Minibinder substitutions against a Parachlamydiaceae 8-oxo-dGTP diphosphatase

The site on this 8-oxo-dGTP diphosphatase poses a mixed chemical problem. A strand edge offers backbone hydrogen bonds, a proline-bearing loop presents nonpolar surface, and charged groups lie nearby. A 73-residue minibinder has to accommodate all three at once. Every structure and every change in binding here is computed, not measured.

Target: MQQVTRFGVYGVAIRDGKILLITKKPQGCYPSMLDLPGGGIEFGETAEDTLRREFSEEVGMTFQKMHLLDNLSNCMKITHLEKPFLFHHVGQIYQVEEWEVMQHIQPEEIFSWYRLSDLNHDILTPLTRKALHLPAIASAQKC

Starting binder: MVIVTLYLTKEEIEEAAELIMEFAKRRGVDDMYVMEDEDGNPMVFLRKLEKNENGKPKDVLYKIILKRREDER

At the outset, binder strand 2 pairs with the target backbone at Thr79 and Leu81, while strands 3 and 4 meet the target's Pro26 to Met33 stretch. The starting binder is the first running best.

Candidate 1. Against the running best, p.Asp31Asn with p.Asp59Asn and p.Ile65Leu likely loses heavily on predicted binding. Beforehand, Asp31 on strand 2 hydrogen-bonds to target His80, while Asp59 and Ile65 on strand 4 rest against target Pro26 and Asp122. The variant cannot be placed reliably, so its new contacts are unknown. Losing the carboxylate beside the histidine may matter, but the three substitutions cannot be separated.

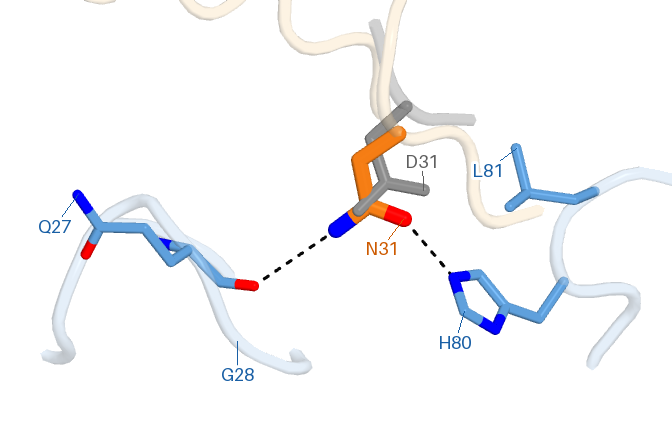
Binder p.Asp31Asn near target Gln27, Gly28, His80 and Leu81, with the old side chain gray, the new one orange and target residues blue. Each close-up shows one of several predicted models, with close polar atoms joined by dashes; some don't hold up in repeat predictions, and the text doesn't count them.

Candidate 2. p.Lys25Arg, p.Asp31Gln and p.Glu36Arg on the target: probable large impairment of modelled binding. Lys25 in helix 1 starts with a salt bridge to target Glu82, and Glu36 on strand 2 grazes target Met76 and Lys77. No dependable complex emerges. Asp31 again loses its charge, and Arg36 could put a positive charge near Lys77; either is a possible cause.

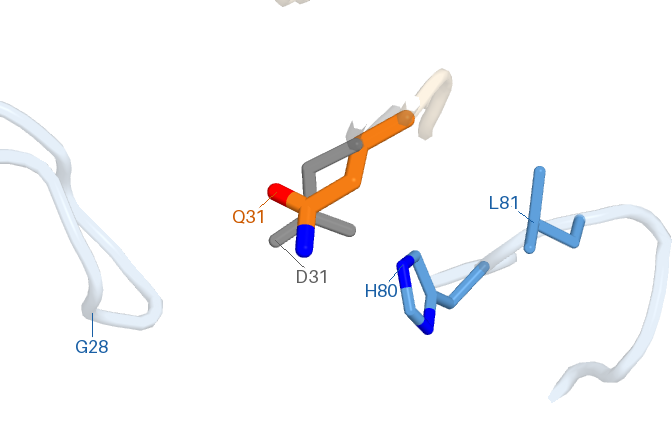
Binder p.Asp31Gln with target Gly28, His80 and Leu81.

Candidate 3. In terms of predicted binding, p.Lys56Glu presumably leaves the binder on par with the running best. Neither residue at this strand 4 position keeps contact with the target, which may be why reversing the charge matters so little. Elsewhere, binder Arg47 reaches target Pro26 and Ile65 leaves target Asp122. The substitution is not kept.

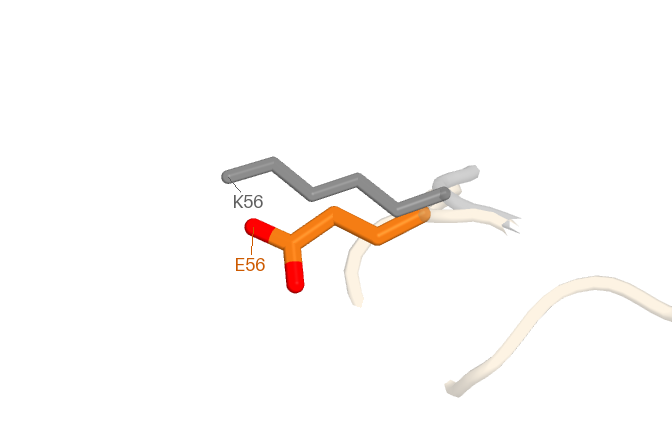
Binder p.Lys56Glu, with no target residue near enough to draw.

Candidate 4. Against the running best, p.Val34Phe with p.Met35Asn and p.Asp59Leu is expected to lose badly on binding. Val34 pairs through its backbone with target Thr79, Met35 lies against target Tyr30, Met76 and Ile78, and Asp59 meets target Pro26. The variant's placement is too uncertain to read. Plausibly a short, polar asparagine suits that hydrophobic patch poorly, or phenylalanine disturbs the pairing strand.

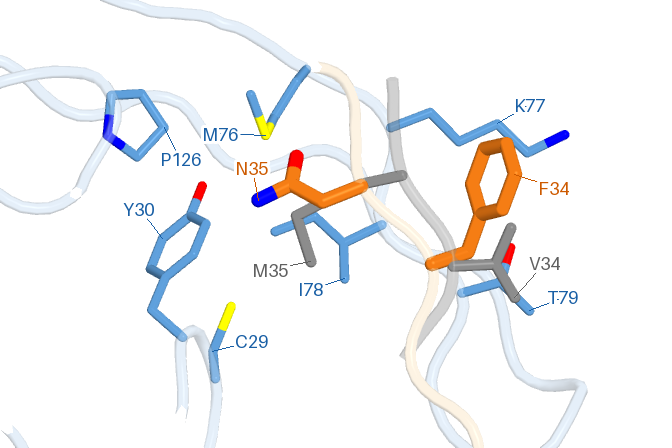
Binder p.Met35Asn and p.Val34Phe, laid onto the earlier design's pose, near target Tyr30, Met76, Ile78 and Thr79.

Candidate 5. p.Tyr33Trp on the target: probably a wash for predicted binding. Tyrosine on strand 2 sits against target Gly28, Cys29, Ile78 and His80. The larger indole keeps these partners and adds target Pro31 and Phe85. However, binder Met35 loses target Met76 and Leu61 loses target Pro31, perhaps cancelling the gain. The running best stands.

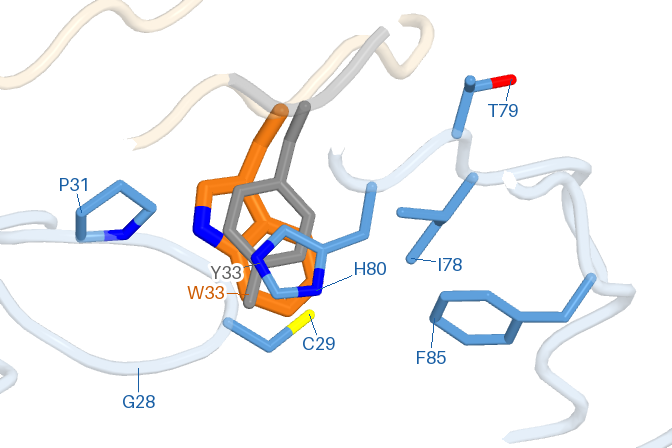
Binder p.Tyr33Trp among target Gly28, Cys29, Pro31, Ile78, His80 and Phe85.

Candidate 6. In terms of modelled binding, p.Leu61Ile presumably makes the binder superior to the running best. On strand 4, isoleucine retains leucine's contacts with target Pro26 and Pro31 and adds target Ser32. Binder Met1 also reaches target Met33, and Arg47 reaches Pro26. A beta-branched side chain favors strand geometry and may seat this face better against the loop. This becomes the running best.

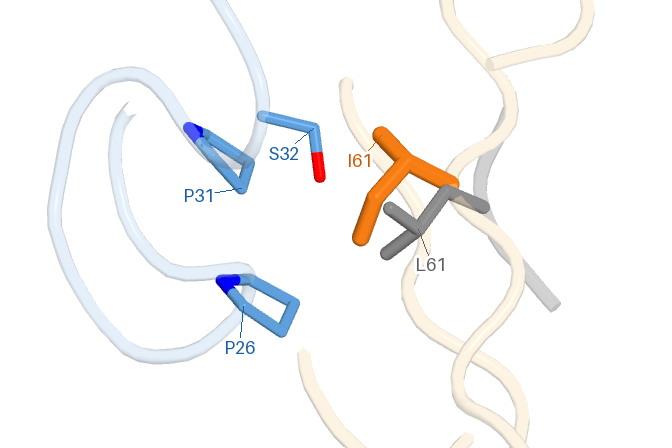
Binder p.Leu61Ile beside target Pro26, Pro31 and Ser32.

Candidate 7. Against the running best, p.Val34Thr likely ties on predicted binding. The backbone hydrogen bond to target Thr79 persists. Threonine has nearly valine's shape, and a main-chain contact should be fairly indifferent to its hydroxyl. Val34 stays.

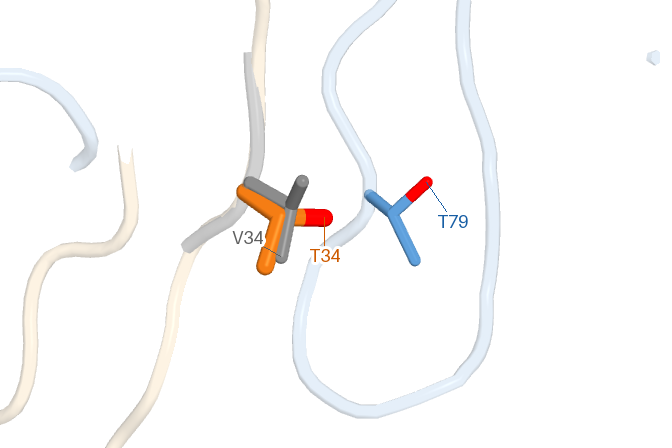
Binder p.Val34Thr opposite target Thr79.

Candidate 8. p.Ile65Val on the target: probably no real change in computed binding. The shorter side chain on strand 4 no longer holds contact with target Asp122. A hydrocarbon touching an acidic residue presumably contributes little to begin with. Ile65 stays.

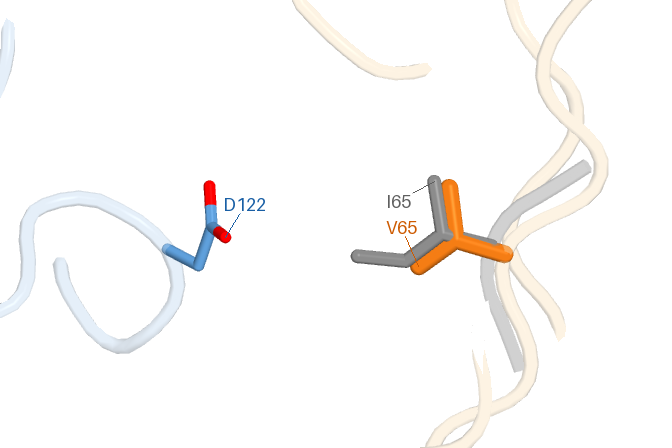
Binder p.Ile65Val near target Asp122.

Candidate 9. In terms of predicted binding, p.Phe45Tyr presumably makes the binder inferior to the running best. Both rings, on strand 3, lie against target Pro31 and Met33, so the contacts do not explain the loss. The added hydroxyl shows no hydrogen bond to the target here and may pay an unrecovered cost for shedding water. The substitution is set aside.

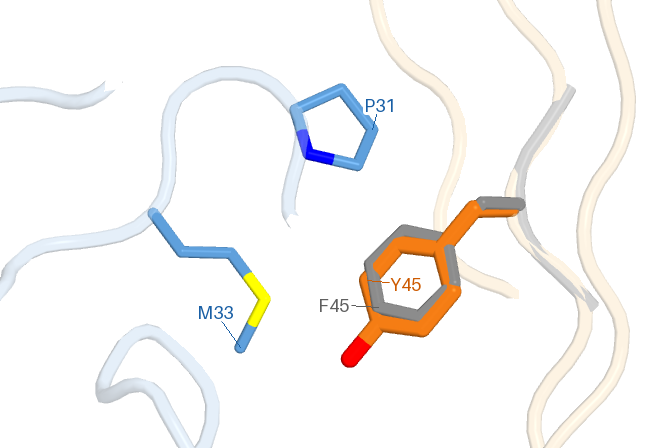
Binder p.Phe45Tyr against target Pro31 and Met33.

Candidate 10. Against the running best, p.Met32Ile with p.Tyr33Trp and p.Lys63Phe likely wins on modelled binding. Ile32 preserves the backbone bond to target Leu81 and now also nestles against that residue. Trp33 again extends to target Pro31 and Phe85. On strand 4, Phe63 trades lysine's hydrogen bond to the target Asp122 backbone for nonpolar contact with target Met33 and Ile123.

Around them, binder Lys67 gains a salt bridge to Asp122, Met35 gains Pro31, and Phe45 shifts from Met33 to Pro26, while Met1 and Asp59 lose their hold. Broader hydrophobic contact may explain the gain, but tryptophan alone ties, and no single substitution can be credited. All three are carried forward.

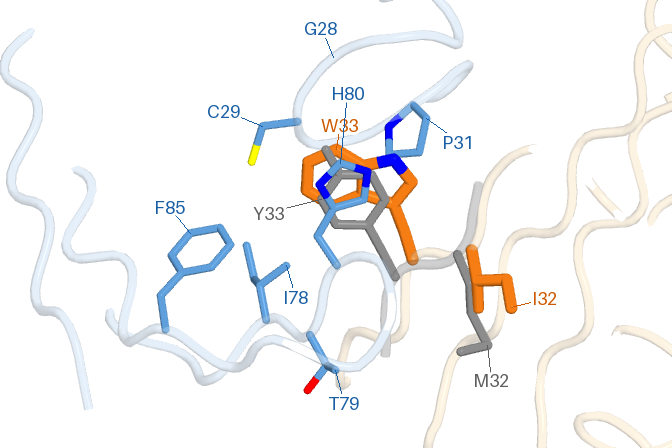
Binder p.Tyr33Trp and p.Met32Ile near target Gly28, Cys29, Pro31, Ile78, His80 and Phe85.

Candidate 11. p.Asp39Gln on the target: a probable wash in predicted binding. This loop position has no lasting target contact with either side chain, so its charge appears dispensable. The running best is unchanged.

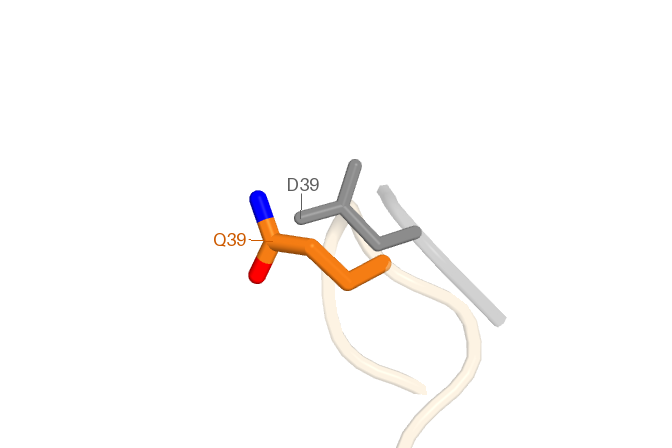
Binder p.Asp39Gln, with no target residue within drawing range.

Candidate 12. In terms of computed binding, p.Ala17Ser with p.Glu38Leu and p.Ile65Val presumably leaves the binder level with the running best. Position 17 in helix 1 stays clear of the target. Loop residue Glu38 only brushes target Arg129, whereas leucine settles against Pro126, Arg129 and Lys130. Val65 retreats to a glancing contact with target Asp122, and Met35 loses target Pro31. The new contacts bring no net benefit, and nothing is kept.

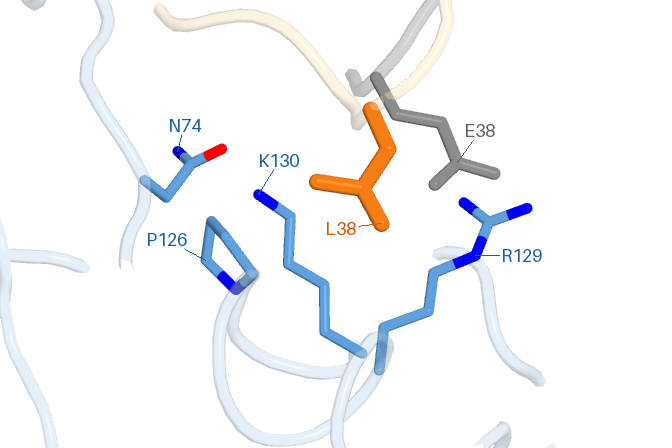
Binder p.Glu38Leu near target Asn74, Pro126, Arg129 and Lys130.

Candidate 13. Against the running best, p.Ile32Ala, p.Met35Arg, p.Phe45Ile and p.Asp59Glu together likely lose by a wide margin on predicted binding. Ala32 keeps the backbone bond but gives up packing against target Leu81. Arg35 retains target Met76 and gains Met33, but loses Tyr30 and Pro31. Ile45 holds target Pro31 without Pro26, and position 59 remains marginal. Binder Met1, Met21 and Asp31 pick up contacts, but these apparently cannot offset smaller side chains and a charge on a nonpolar patch.

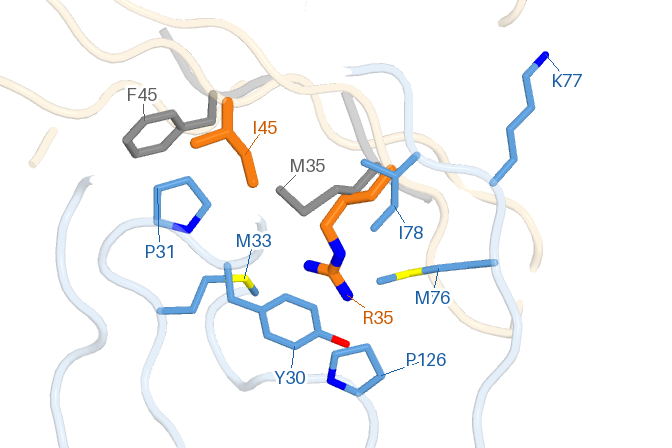
Binder p.Met35Arg and p.Phe45Ile near target Tyr30, Pro31, Met33, Met76 and Ile78.

Candidate 14. p.Phe63Val on the target: probably a wash in modelled binding. Valine loses the ring's contacts with target Met33 and Ile123, but binder Phe45 and Met1, respectively, take them over. Arg47 gains target Gln27, while Met35 loses Pro31 and Phe45 loses Pro26. Neighbors seem able to compensate, so the aromatic ring looks optional. Phe63 stays.

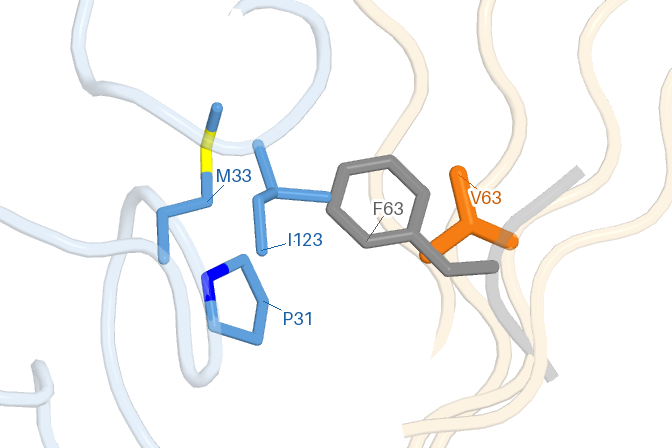
Binder p.Phe63Val near target Pro31, Met33 and Ile123.

Candidate 15. In terms of predicted binding, p.Glu38Leu, p.Met43Thr, p.Ile65Val and p.Arg69Lys presumably put the binder on par with the running best. Leu38 now meets target Cys75, suggesting that it has no fixed niche. Thr43 on strand 3 drops methionine's faint contacts with target Met33 and Asp122, Val65 still touches Asp122, and loop position 69 remains clear. New hydrogen bonds join binder Thr5 to Asp122 and the Glu36 backbone to that of target Lys77, without net gain. None of the substitutions is kept.

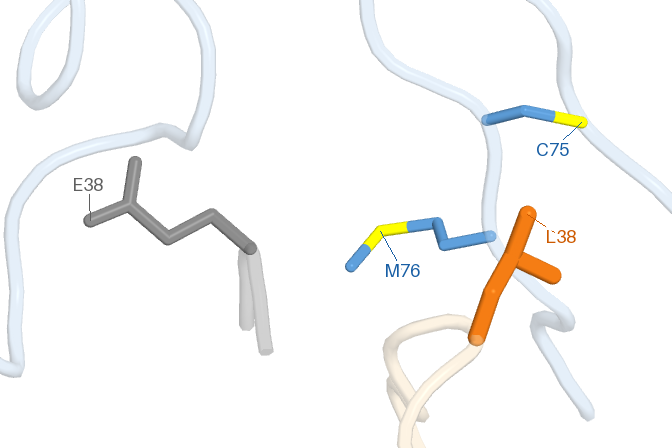
Binder p.Glu38Leu near target Cys75 and Met76, with the old binder laid onto the new pose.

Candidate 16. Against the running best, p.Ile32Leu with p.Asp59Ile and p.Ile61Tyr is expected to lose heavily on binding. Leu32 keeps the backbone bond to target Leu81 but not the packing. Ile59 loses aspartate's slight contact with target Pro26 and Gln27. Tyr61 leans on Pro26, where Ile61 by now only skims Pro26 and Ser32. These modest changes do not readily explain so large a loss, though removing beta-branching at two strand positions may contribute.

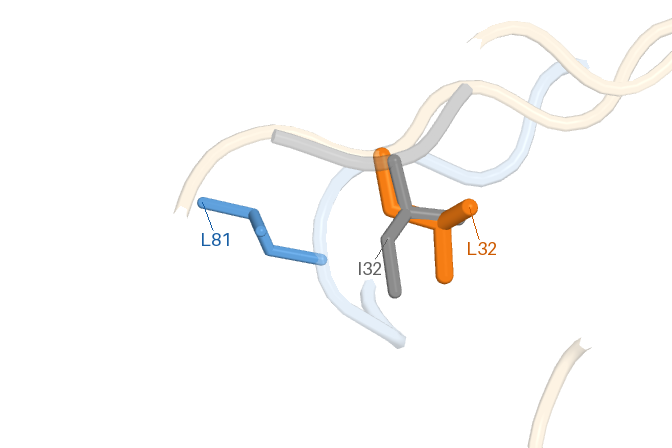
Binder p.Ile32Leu beside target Leu81.

Candidate 17. p.Ile3Lys, p.Thr5Asp, p.Asp31Asn and p.Val34Ala on the target: probable severe impairment of predicted binding. On strand 1, Ile3 normally rests on target Ile123, and Thr5 lies just within reach of target Asp122. No trustworthy arrangement is found for the variant. It may suffer from a charge against Ile123, repulsion from Asp122, loss of the Asp31 bond to target His80, or a less stable pairing strand at Ala34.

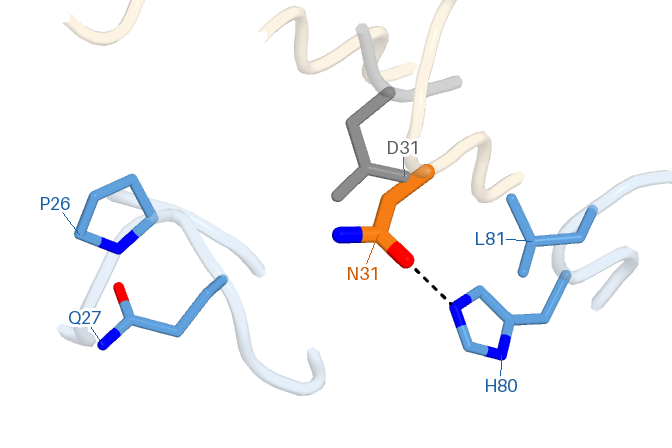
Binder p.Asp31Asn near target Pro26, Gln27, His80 and Leu81.

Candidate 18. In terms of modelled binding, p.Ala17Ser, p.Val44Ile, p.Phe45Tyr and p.Lys56Glu presumably make the binder superior to the running best. Positions 17, 44 and 56 have no steady contact with the target before or after. Tyr45 keeps target Pro31, leaves Pro26, and both touches and hydrogen-bonds to target Ser32. Binder Thr5 bonds to target Asp122, and Glu36 pairs with and lies against target Lys77. Unlike in candidate 9, the tyrosine hydroxyl seems to have a partner, which could explain the different result, although Ile44 on strand 3 or the other substitutions may contribute. All four are kept.

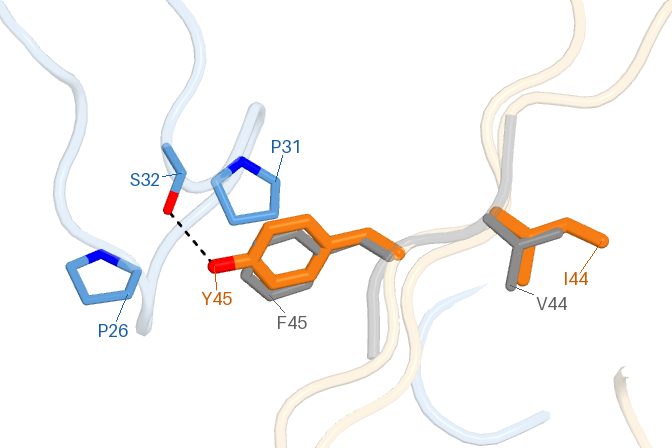
Binder p.Phe45Tyr and p.Val44Ile near target Pro26, Pro31 and Ser32.

Candidate 18 is the overall best, combining the substitutions of candidates 6, 10 and 18. Its interface is confidently modelled, and its predicted binding is far better than the starting binder's.

Final binder: MVIVTLYLTKEEIEEASELIMEFAKRRGVDDIWVMEDEDGNPMIYLRKLEKNENGEPKDVIYFIILKRREDER

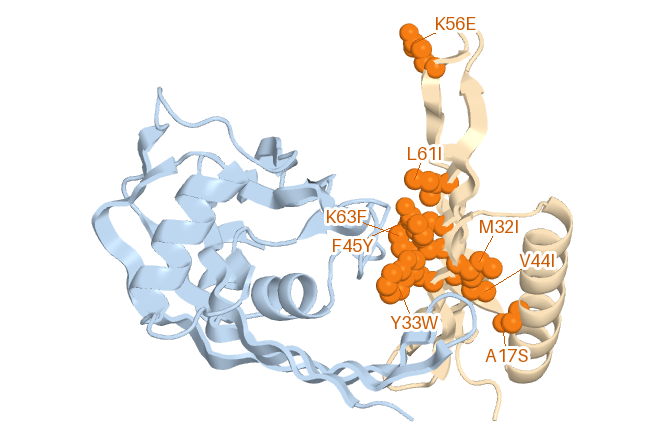
The whole final complex, with the target pale blue, the binder pale orange and side chains that differ from the start as orange spheres.

For this target, the predictions favor an intact strand pairing, with binder positions 32, 34 and 36 bonded to the backbone of target Leu81, Thr79 and Lys77. Isoleucine suits position 32, and valine or threonine suits 34. The adjoining nonpolar surface favors an aromatic ring at binder position 33, methionine at 35 and isoleucine at 61. Position 45 favors an aromatic ring too, with tyrosine apparently useful only when it can bond to target Ser32. Binder Ile3 and Phe63 cover target Ile123, though 63 tolerates valine.

At the polar rim, the best model pairs binder Asp31 with target His80, Lys25 with Glu82, Arg47 with the Pro26 backbone, and Thr5 and Lys67 with Asp122. Positions 38, 39, 56 and 65 appear tolerant. The predictions argue against polar or charged replacements at 3 and 35, shrinking 32 or 45, and replacing Asp31 or Asp59, though each warning rests on candidates with several substitutions, and Asp59 has little contact to account for it.